# Designing a minibinder for a YlbF family regulator

The target is a YlbF family regulator from Planctomycetota.

Target sequence: MATKQEIMDAATKLGKLIADNPVGQKLEDAIKKLESDLDAQRAMNDYQRVIQALSEKEAAGQPIEVEEKQKLQTLQNAVMHNLTLQQFQIAQMDYLDLMREVDQVVSAQSTGQQAVSDAAQPAPAASPLINPNMM

Starting binder sequence: SEKKIKLLKRIIKINAIMLYSPAFTAYLLSDDPGNEEAKELLKEFKERAKEVSRRFAEQLRFMLA

This is the structural model for those sequences.
């Protein structure tokens, strides 16, 4: 009979393996690069500020001007074409794919059958995460 | 540490914006502005994007510890 401590020890070992493989290392490197890339951070901050301002106008029922929509699209393009942010999105997608596979294996072993979940949907855009929409 | 906590908060914010912003931008550029069903779906998607981003940051704690 397995103890709770044995389960937690196995989870810790699994977490270390995830961090120590190419997917985990790629994500760690992307996070470190993002932390040191002031241009990427500025682009994201500018985009966030405009999104927040336009979200508040929309919620208040105020009209959004064409110039404001064009500014939003310009900032979105700057974020979407930033290499540091692109590398982060790709690394995140690969990491979440690995975690999904890990979850499926764990679920199959704990129930004695292969798990069927929303994460296993046949459509590429089934997840609320960004990776299906970015491919 | 304080530096790692600040980084996690920034990662959550960035991830939530990148999930939400394409949908919000498409809504604003659509030919049906003010559609109440679209507004409600967008609001729900915004809250879901925040939740997913928090869960993603929780999963990263082993890498940032």
């Amino acid at each position: 009979m397995a103890t709770k401590q044995e389960i937690m020890d196995a989870a810790t070992k699994l977490g270390k393996l995830i961090a120590d493989n190419p997917v985990g290392q790629k994500l760690e490197d992307a996070i470190k690069k993002l932390e040191s890339d002031l241009d990427a951070q500025r682009a994201m901050n500018d985009y966030q500020r405009v999104i927040q301002a336009l979200s508040e106008k929309e919620a208040a029922g105020q009209p959004i001007e064409v110039e404001e929509k064009q500014k939003l699209q310009t900032l979105q393009n700057a974020v979407m074409h930033n290499l540091t942010l692109q590398q982060f999105q790709i690394a995140q997608m690969d990491y979440l794919d690995l975690m999904r596979e890990v979850d499926q294996v764990v679920s199959a072993q704990s129930t004695g059958q292969q798990a069927v979940s929303d994460a296993a949907q046949p459509a590429p855009a089934a997840s609320p995460l960004i990776n299906p929409n970015m491919m | 540490s304080e530096k790692k906590i600040k980084l996690l908060k920034r990662i959550i914010k960035i991830n939530a914006i990148m999930l939400y912003s394409p949908a919000f931008t498409a809504y604003l550029l659509s030919d049906d502005p003010g559609n109440e069903e679209a507004k409600e779906l967008l609001k729900e998607f915004k809250e879901r994007a925040k939740e997913v981003s928090r869960r993603f940051a929780e999963q990263l704690r082993f890498m940032l510890a």

All structures and outcomes here are computed predictions of the interface, not measurements.

## Binder helix 1 and the start of helix 2

Do I11M and I17V compromise recognition of the target?

Prediction: No, recognition is about the same. Both swaps keep hydrophobic side chains in the binder's first helix. Neither the mutant nor the starting design docks convincingly, so there are no contacts to compare. The starting design remains the parent sequence, the best so far and the base for the next mutant.

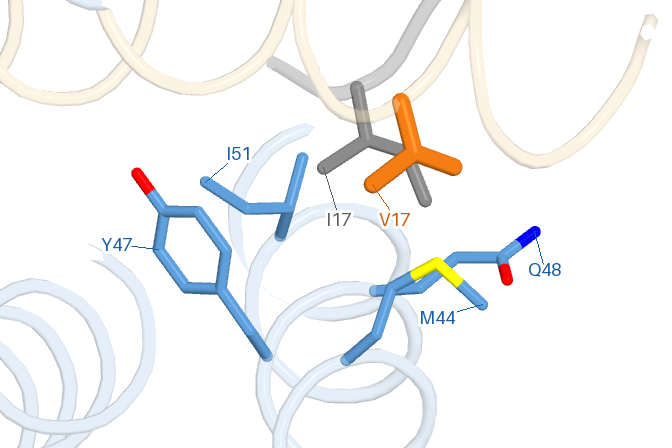
I17V near target M44, Y47, Q48 and I51, with the old side chain gray, the new one orange and target residues blue. Dashes in these pictures mark polar contacts in a single prediction; the text counts only contacts that most of the models share.

Is L28K with K39F an upgrade over the parent sequence for binding?

Prediction: No, it's a downgrade. The binder gains a charge in helix 1 and trades one for an aromatic ring in helix 2. With no reliable pose before or after, contacts cannot explain the decline.

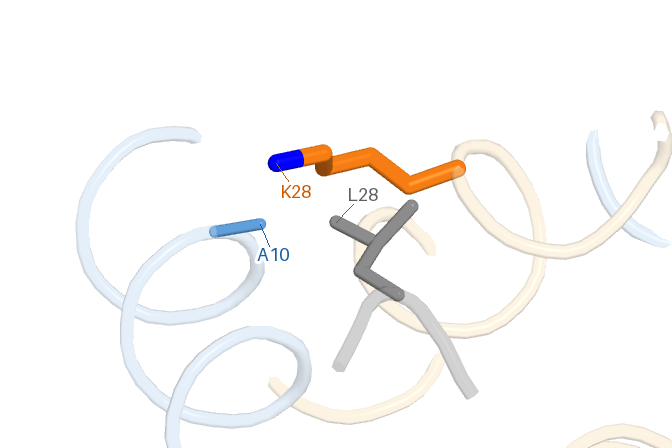
L28K near target A10, with the old binder laid onto the new pose.

By your best estimate, do R10Y and L28R strengthen, weaken or preserve binding?

Prediction: They weaken it, by this estimate. A positive charge again replaces binder L28 in helix 1, which may be unfavorable, but each attempt includes a second swap and neither gives a trustworthy pose. The parent sequence stands.

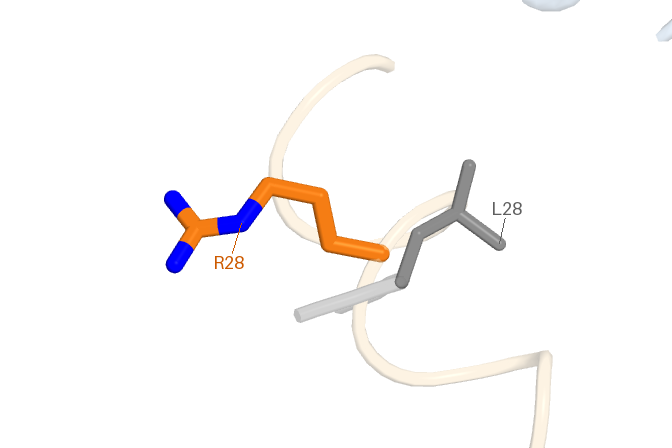
L28R, with the old binder laid onto the new pose and no target residue close enough to draw.

## The middle and far end of binder helix 2

What is the expected affinity change for the R48E and F56R mutant?

Prediction: A large increase. The binder now takes a well-defined position on the target. Its R56 packs against target L96, presumably using the hydrocarbon part of the arginine, while its E48 makes no consistent contact. E48 might act through the binder's fold or overall charge, but the two effects cannot be separated. This mutant becomes the parent sequence.

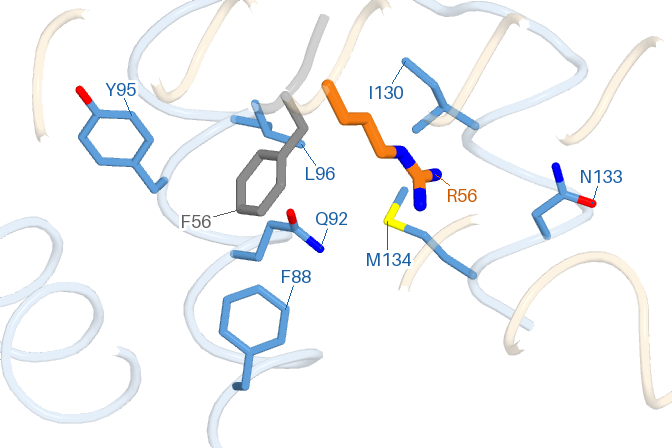
F56R among target residues including F88, Q92, Y95 and L96.

Is it true that F45A and K46F would leave binding unaffected?

Prediction: No, binding would drop sharply. In the parent sequence, binder F45 has no lasting target contact and K46 only grazes target Q52, yet the mutant has no reliable pose. Lost contacts explain little here. Removing one ring and adding another may disturb how the binder's helices fit together.

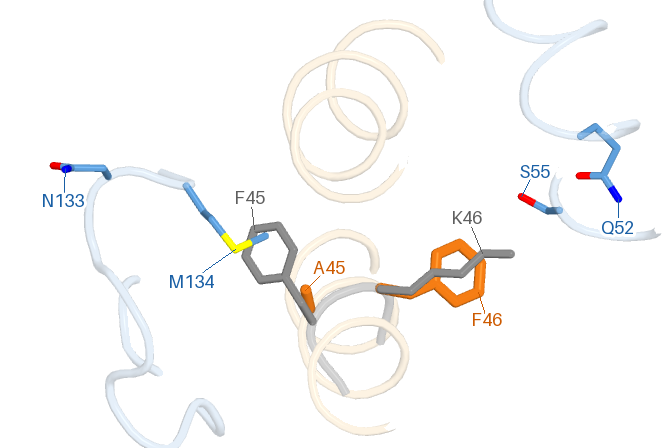
F45A and K46F near target Q52, S55, N133 and M134.

## Along the target-facing side of helix 1

True or false: relative to the parent sequence, I11V and I14K would favor binding.

Prediction: False; they would strongly disfavor it. Binder I11 rests on target F88, and binder I14 lies against target L34, M44 and F88. Valine shortens one side chain, and lysine brings a charge into this hydrophobic patch. Either could explain why the mutant no longer docks convincingly.

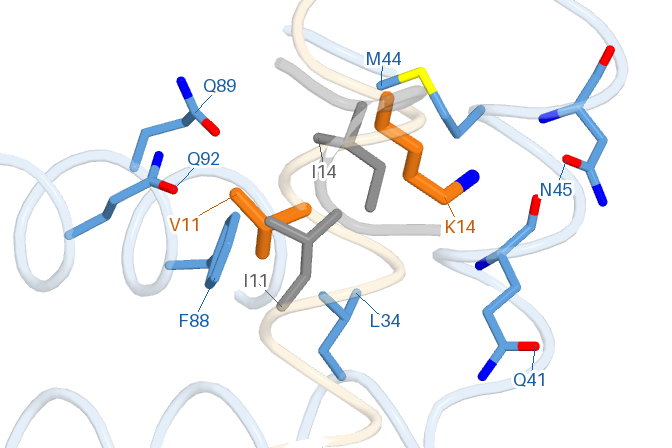
I14K and I11V near target L34, M44 and F88, with the mutant laid onto the earlier pose.

Do L7E and T25E compromise recognition of the target?

Prediction: Yes, recognition is severely compromised. Binder L7 packs against target I31 and E35, and binder T25 against target L72 and Q76. The mutant has no dependable pose. Glutamate at 7 may be repelled by target E35, while glutamate at 25 would put a charge beside a leucine.

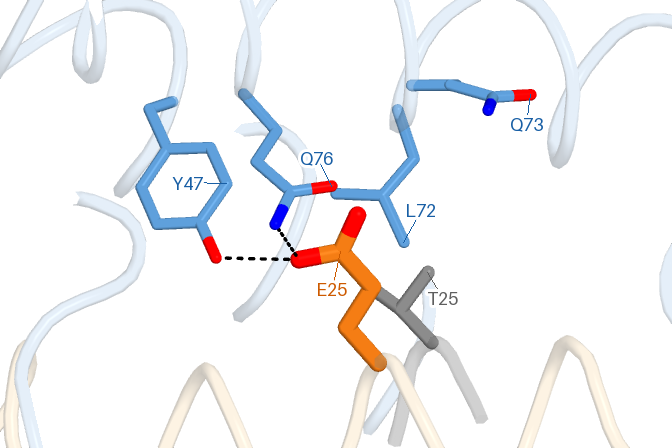
T25E near target Y47, L72, Q73 and Q76.

Is F24E with K39R an upgrade over the parent sequence for binding?

Prediction: Yes, it's an upgrade. Binder F24 lies against target I51, L54 and S55, whereas E24 keeps only the I51 contact. Binder R39 retains the salt bridge that K39 makes with target E58.

The pose also shifts: binder P22 meets target M80, binder T25 hydrogen-bonds to target Y47, and binder L28 packs against target E58. The gain may come from this reseating, though neither swap can be credited alone. Both enter the parent sequence.

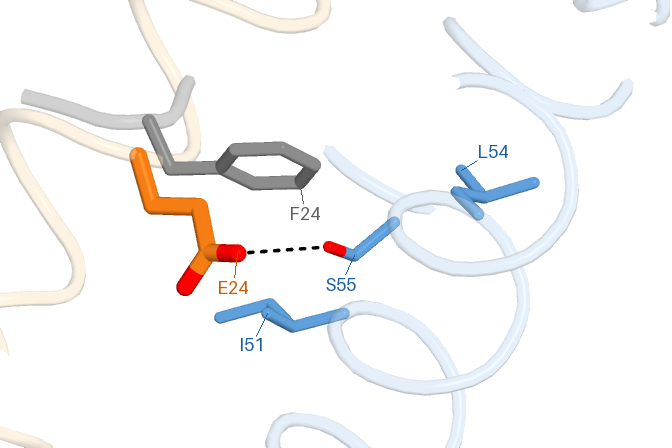
F24E near target I51, L54 and S55.

By your best estimate, do K13D and T25I strengthen, weaken or preserve binding?

Prediction: They strengthen it, by this estimate. Binder K13 touches target Q48, while D13 has no steady partner. At binder position 25, isoleucine gives up the hydrogen bond to target Y47 but packs against that residue, keeping target L72 and Q76 as neighbors. This site plausibly prefers a hydrophobic side chain, which would also fit the result with T25E.

As the pose shifts, binder R10 gains a hydrogen bond to target N45. Binder M18, P22 and L28 lose contact with target Q89, M80 and L72, respectively. Both swaps are carried forward.

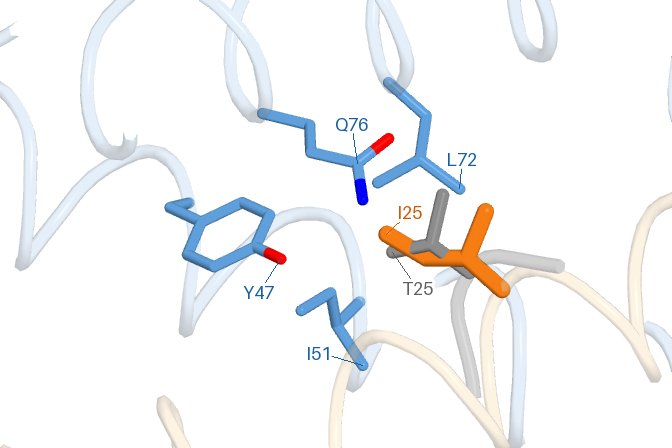
T25I near target Y47, I51, L72 and Q76.

## Helix 2 at its tip and beside target S55

What is the expected affinity change for the K46F and M63L mutant?

Prediction: A large decrease. Binder K46 only brushes target S55, but binder M63 fits against target G24, E28 and Y95. The mutant loses its defined pose. Branched leucine may fit less well than flexible methionine, although K46F could equally be responsible.

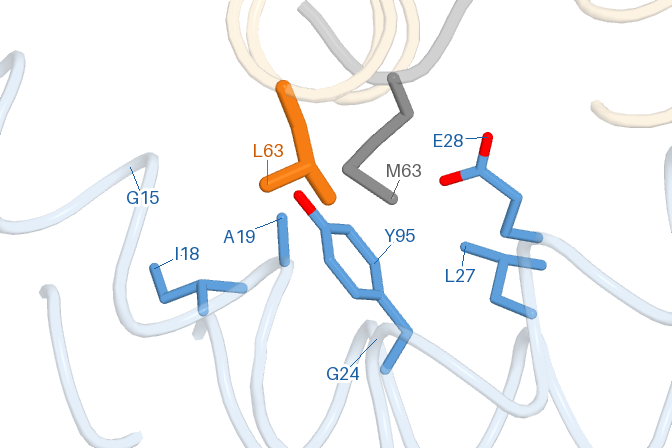
M63L near target G24, L27, E28 and Y95.

Is it true that K46F and E47R would leave binding unaffected?

Prediction: No, binding would fall steeply. Binder K46 has just its faint contact with target S55 and binder E47 has no steady one, so contacts do not explain the loss of a reliable pose. K46F has now accompanied three different swaps in three large losses, making it a likely liability, though it is never tested alone.

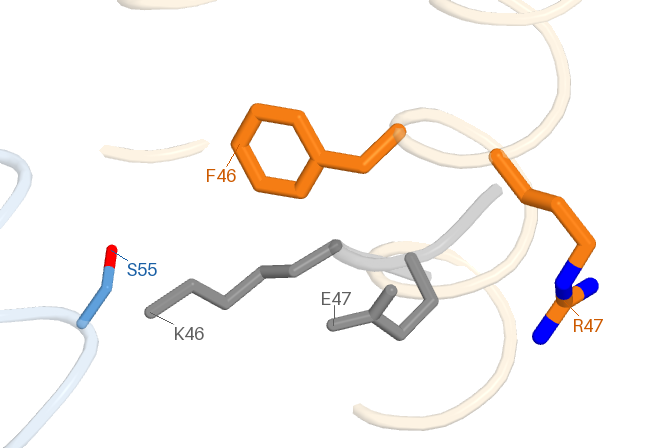
K46F and E47R near target S55.

## Contacts spread across both helices

True or false: relative to the parent sequence, E24L and K43R would favor binding.

Prediction: False; they would heavily disfavor it. In the parent sequence, binder E24 packs against target I51 and hydrogen-bonds to target S55, while binder K43 has no regular partner. The mutant does not dock convincingly. Leucine cannot make that hydrogen bond, which may matter in this pose, although an earlier parent sequence docks with phenylalanine here.

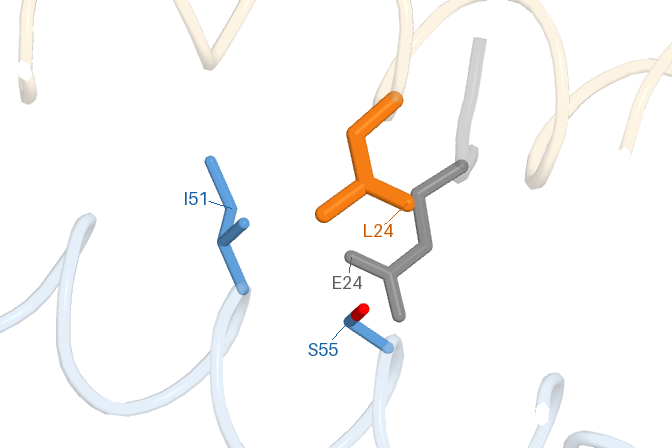
E24L near target I51 and S55.

Do L7R and K43R compromise recognition of the target?

Prediction: Yes, recognition is badly compromised. Binder L7 packs against target E35. Arginine could in principle pair with that glutamate, yet no reliable pose emerges. Mutants with either charge at position 7 fare poorly, suggesting that leucine's packing matters. However, K43R, which has no steady target contact to lose, also appears in the previous mutant and may contribute.

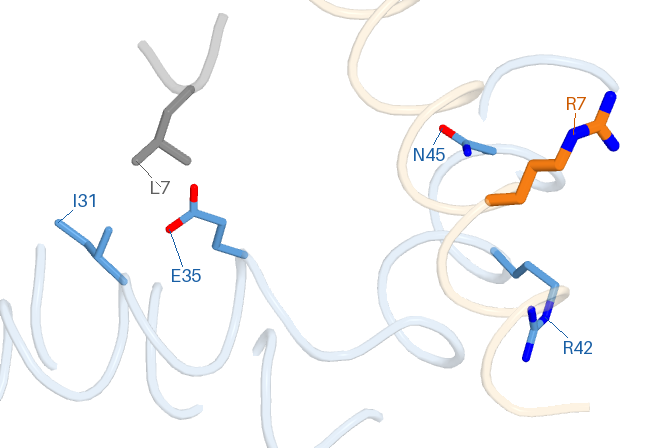
L7R near target I31, E35, R42 and N45, with the mutant laid onto the earlier pose.

Is K3R with L60Y an upgrade over the parent sequence for binding?

Prediction: No, it's a major downgrade. Binder K3 hardly reaches target E35, whereas binder L60 sits against target Q92 and Y95. The mutant's placement becomes uncertain. Crowding by the larger tyrosine seems a likelier cause than the conservative swap at position 3.

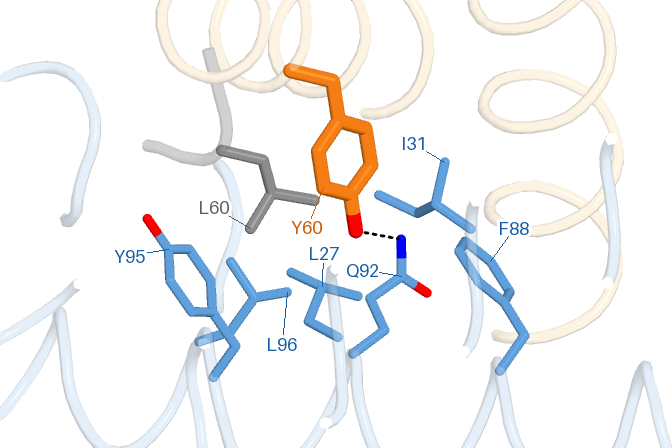
L60Y among target residues including F88, Q92, Y95 and L96.

By your best estimate, do N15H and M63V strengthen, weaken or preserve binding?

Prediction: They weaken it greatly, by this estimate. The mutant still docks, but binder H15 merely packs against target Q92, where N15 makes a hydrogen bond. Binder V63 keeps target E28 and Y95 as neighbors while trading target G24 for L27.

Elsewhere, binder M18 loses target M44 and V79, and binder Q59 loses target L96. New contacts from binder R10, I11 and I14 to target Q48, I31 and F88, respectively, apparently do not compensate. The missing hydrogen bond and the shorter side chain at 63 are both plausible causes.

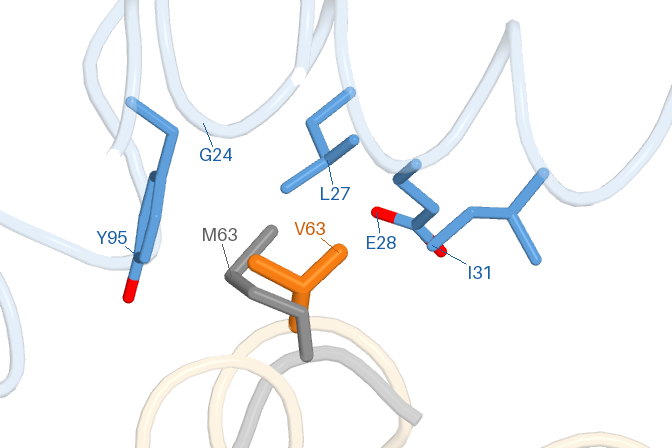
M63V near target G24, L27, E28, I31 and Y95.

## The binder loop and helix 1

What is the expected affinity change for the L28I and P33D mutant?

Prediction: A large decrease. Binder L28 nestles against target L54, E58 and I64, and P33 in the binder's loop skims target E58. The mutant has no credible pose. Isoleucine branches closer to the backbone and may fit poorly, while aspartate removes proline's rigidity and brings a negative charge near target E58.

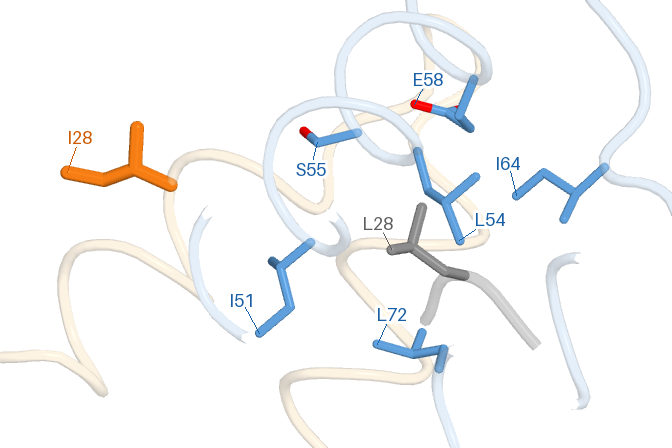
L28I near target L54, E58 and I64, with the mutant laid onto the earlier pose.

Is it true that R10N and I14A would leave binding unaffected?

Prediction: No, binding would drop substantially. Binder R10 hydrogen-bonds to target N45 and to both the side chain and backbone of target Q41. Binder I14 packs against target L34 and M44. Asparagine probably lacks the reach for those bonds and alanine the bulk for that packing, and the mutant has no reliable pose.

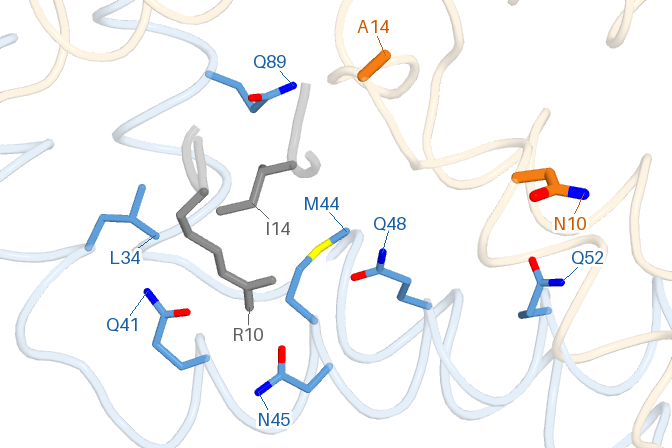
I14A and R10N near target L34, Q41, M44 and N45, with the mutant laid onto the earlier pose.

## The whole interface

The best design carries K13D, F24E, T25I, K39R, R48E and F56R. It is predicted to bind far better than the starting design, with a well-defined interface.

Final binder sequence: SEKKIKLLKRIIDINAIMLYSPAEIAYLLSDDPGNEEARELLKEFKEEAKEVSRRRAEQLRFMLA

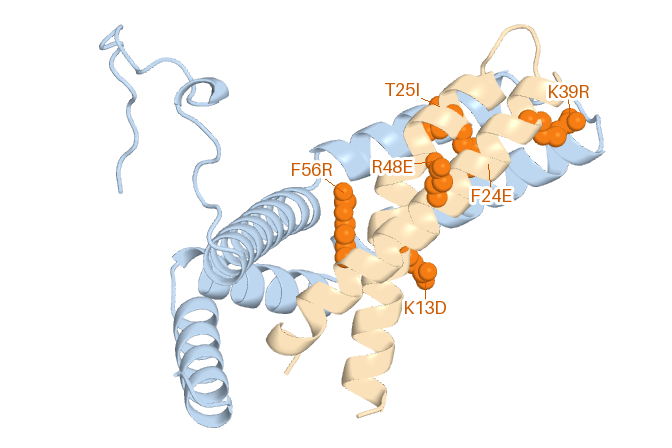
The final complex, with the target pale blue, the binder pale orange and side chains that differ from the start as orange spheres.

What does this target want from a binder?

The predictions favor a hydrophobic stripe along binder helix 1. I11 meets target F88; I14, I17 and M18 surround target M44; I25 lies against target Y47 and L72; and L28 meets target L54 and I64. On helix 2, they favor leucine at 60 and methionine at 63 against target Y95, and a long side chain such as R56 against target L96.

They also favor well-placed polar partners: binder R10 for target Q41 and N45, N15 for target Q92, S21 for target Y47, E24 for target S55, and Y27 and R39 for target E58.

They disfavor charges at binder positions 7, 14, 25 and 28, reshaped side chains at 60 and 63, phenylalanine at 46, and swaps that remove the hydrogen bonds at 10, 15 and 24. Every mutant changes two residues, so these preferences for individual positions remain inferences.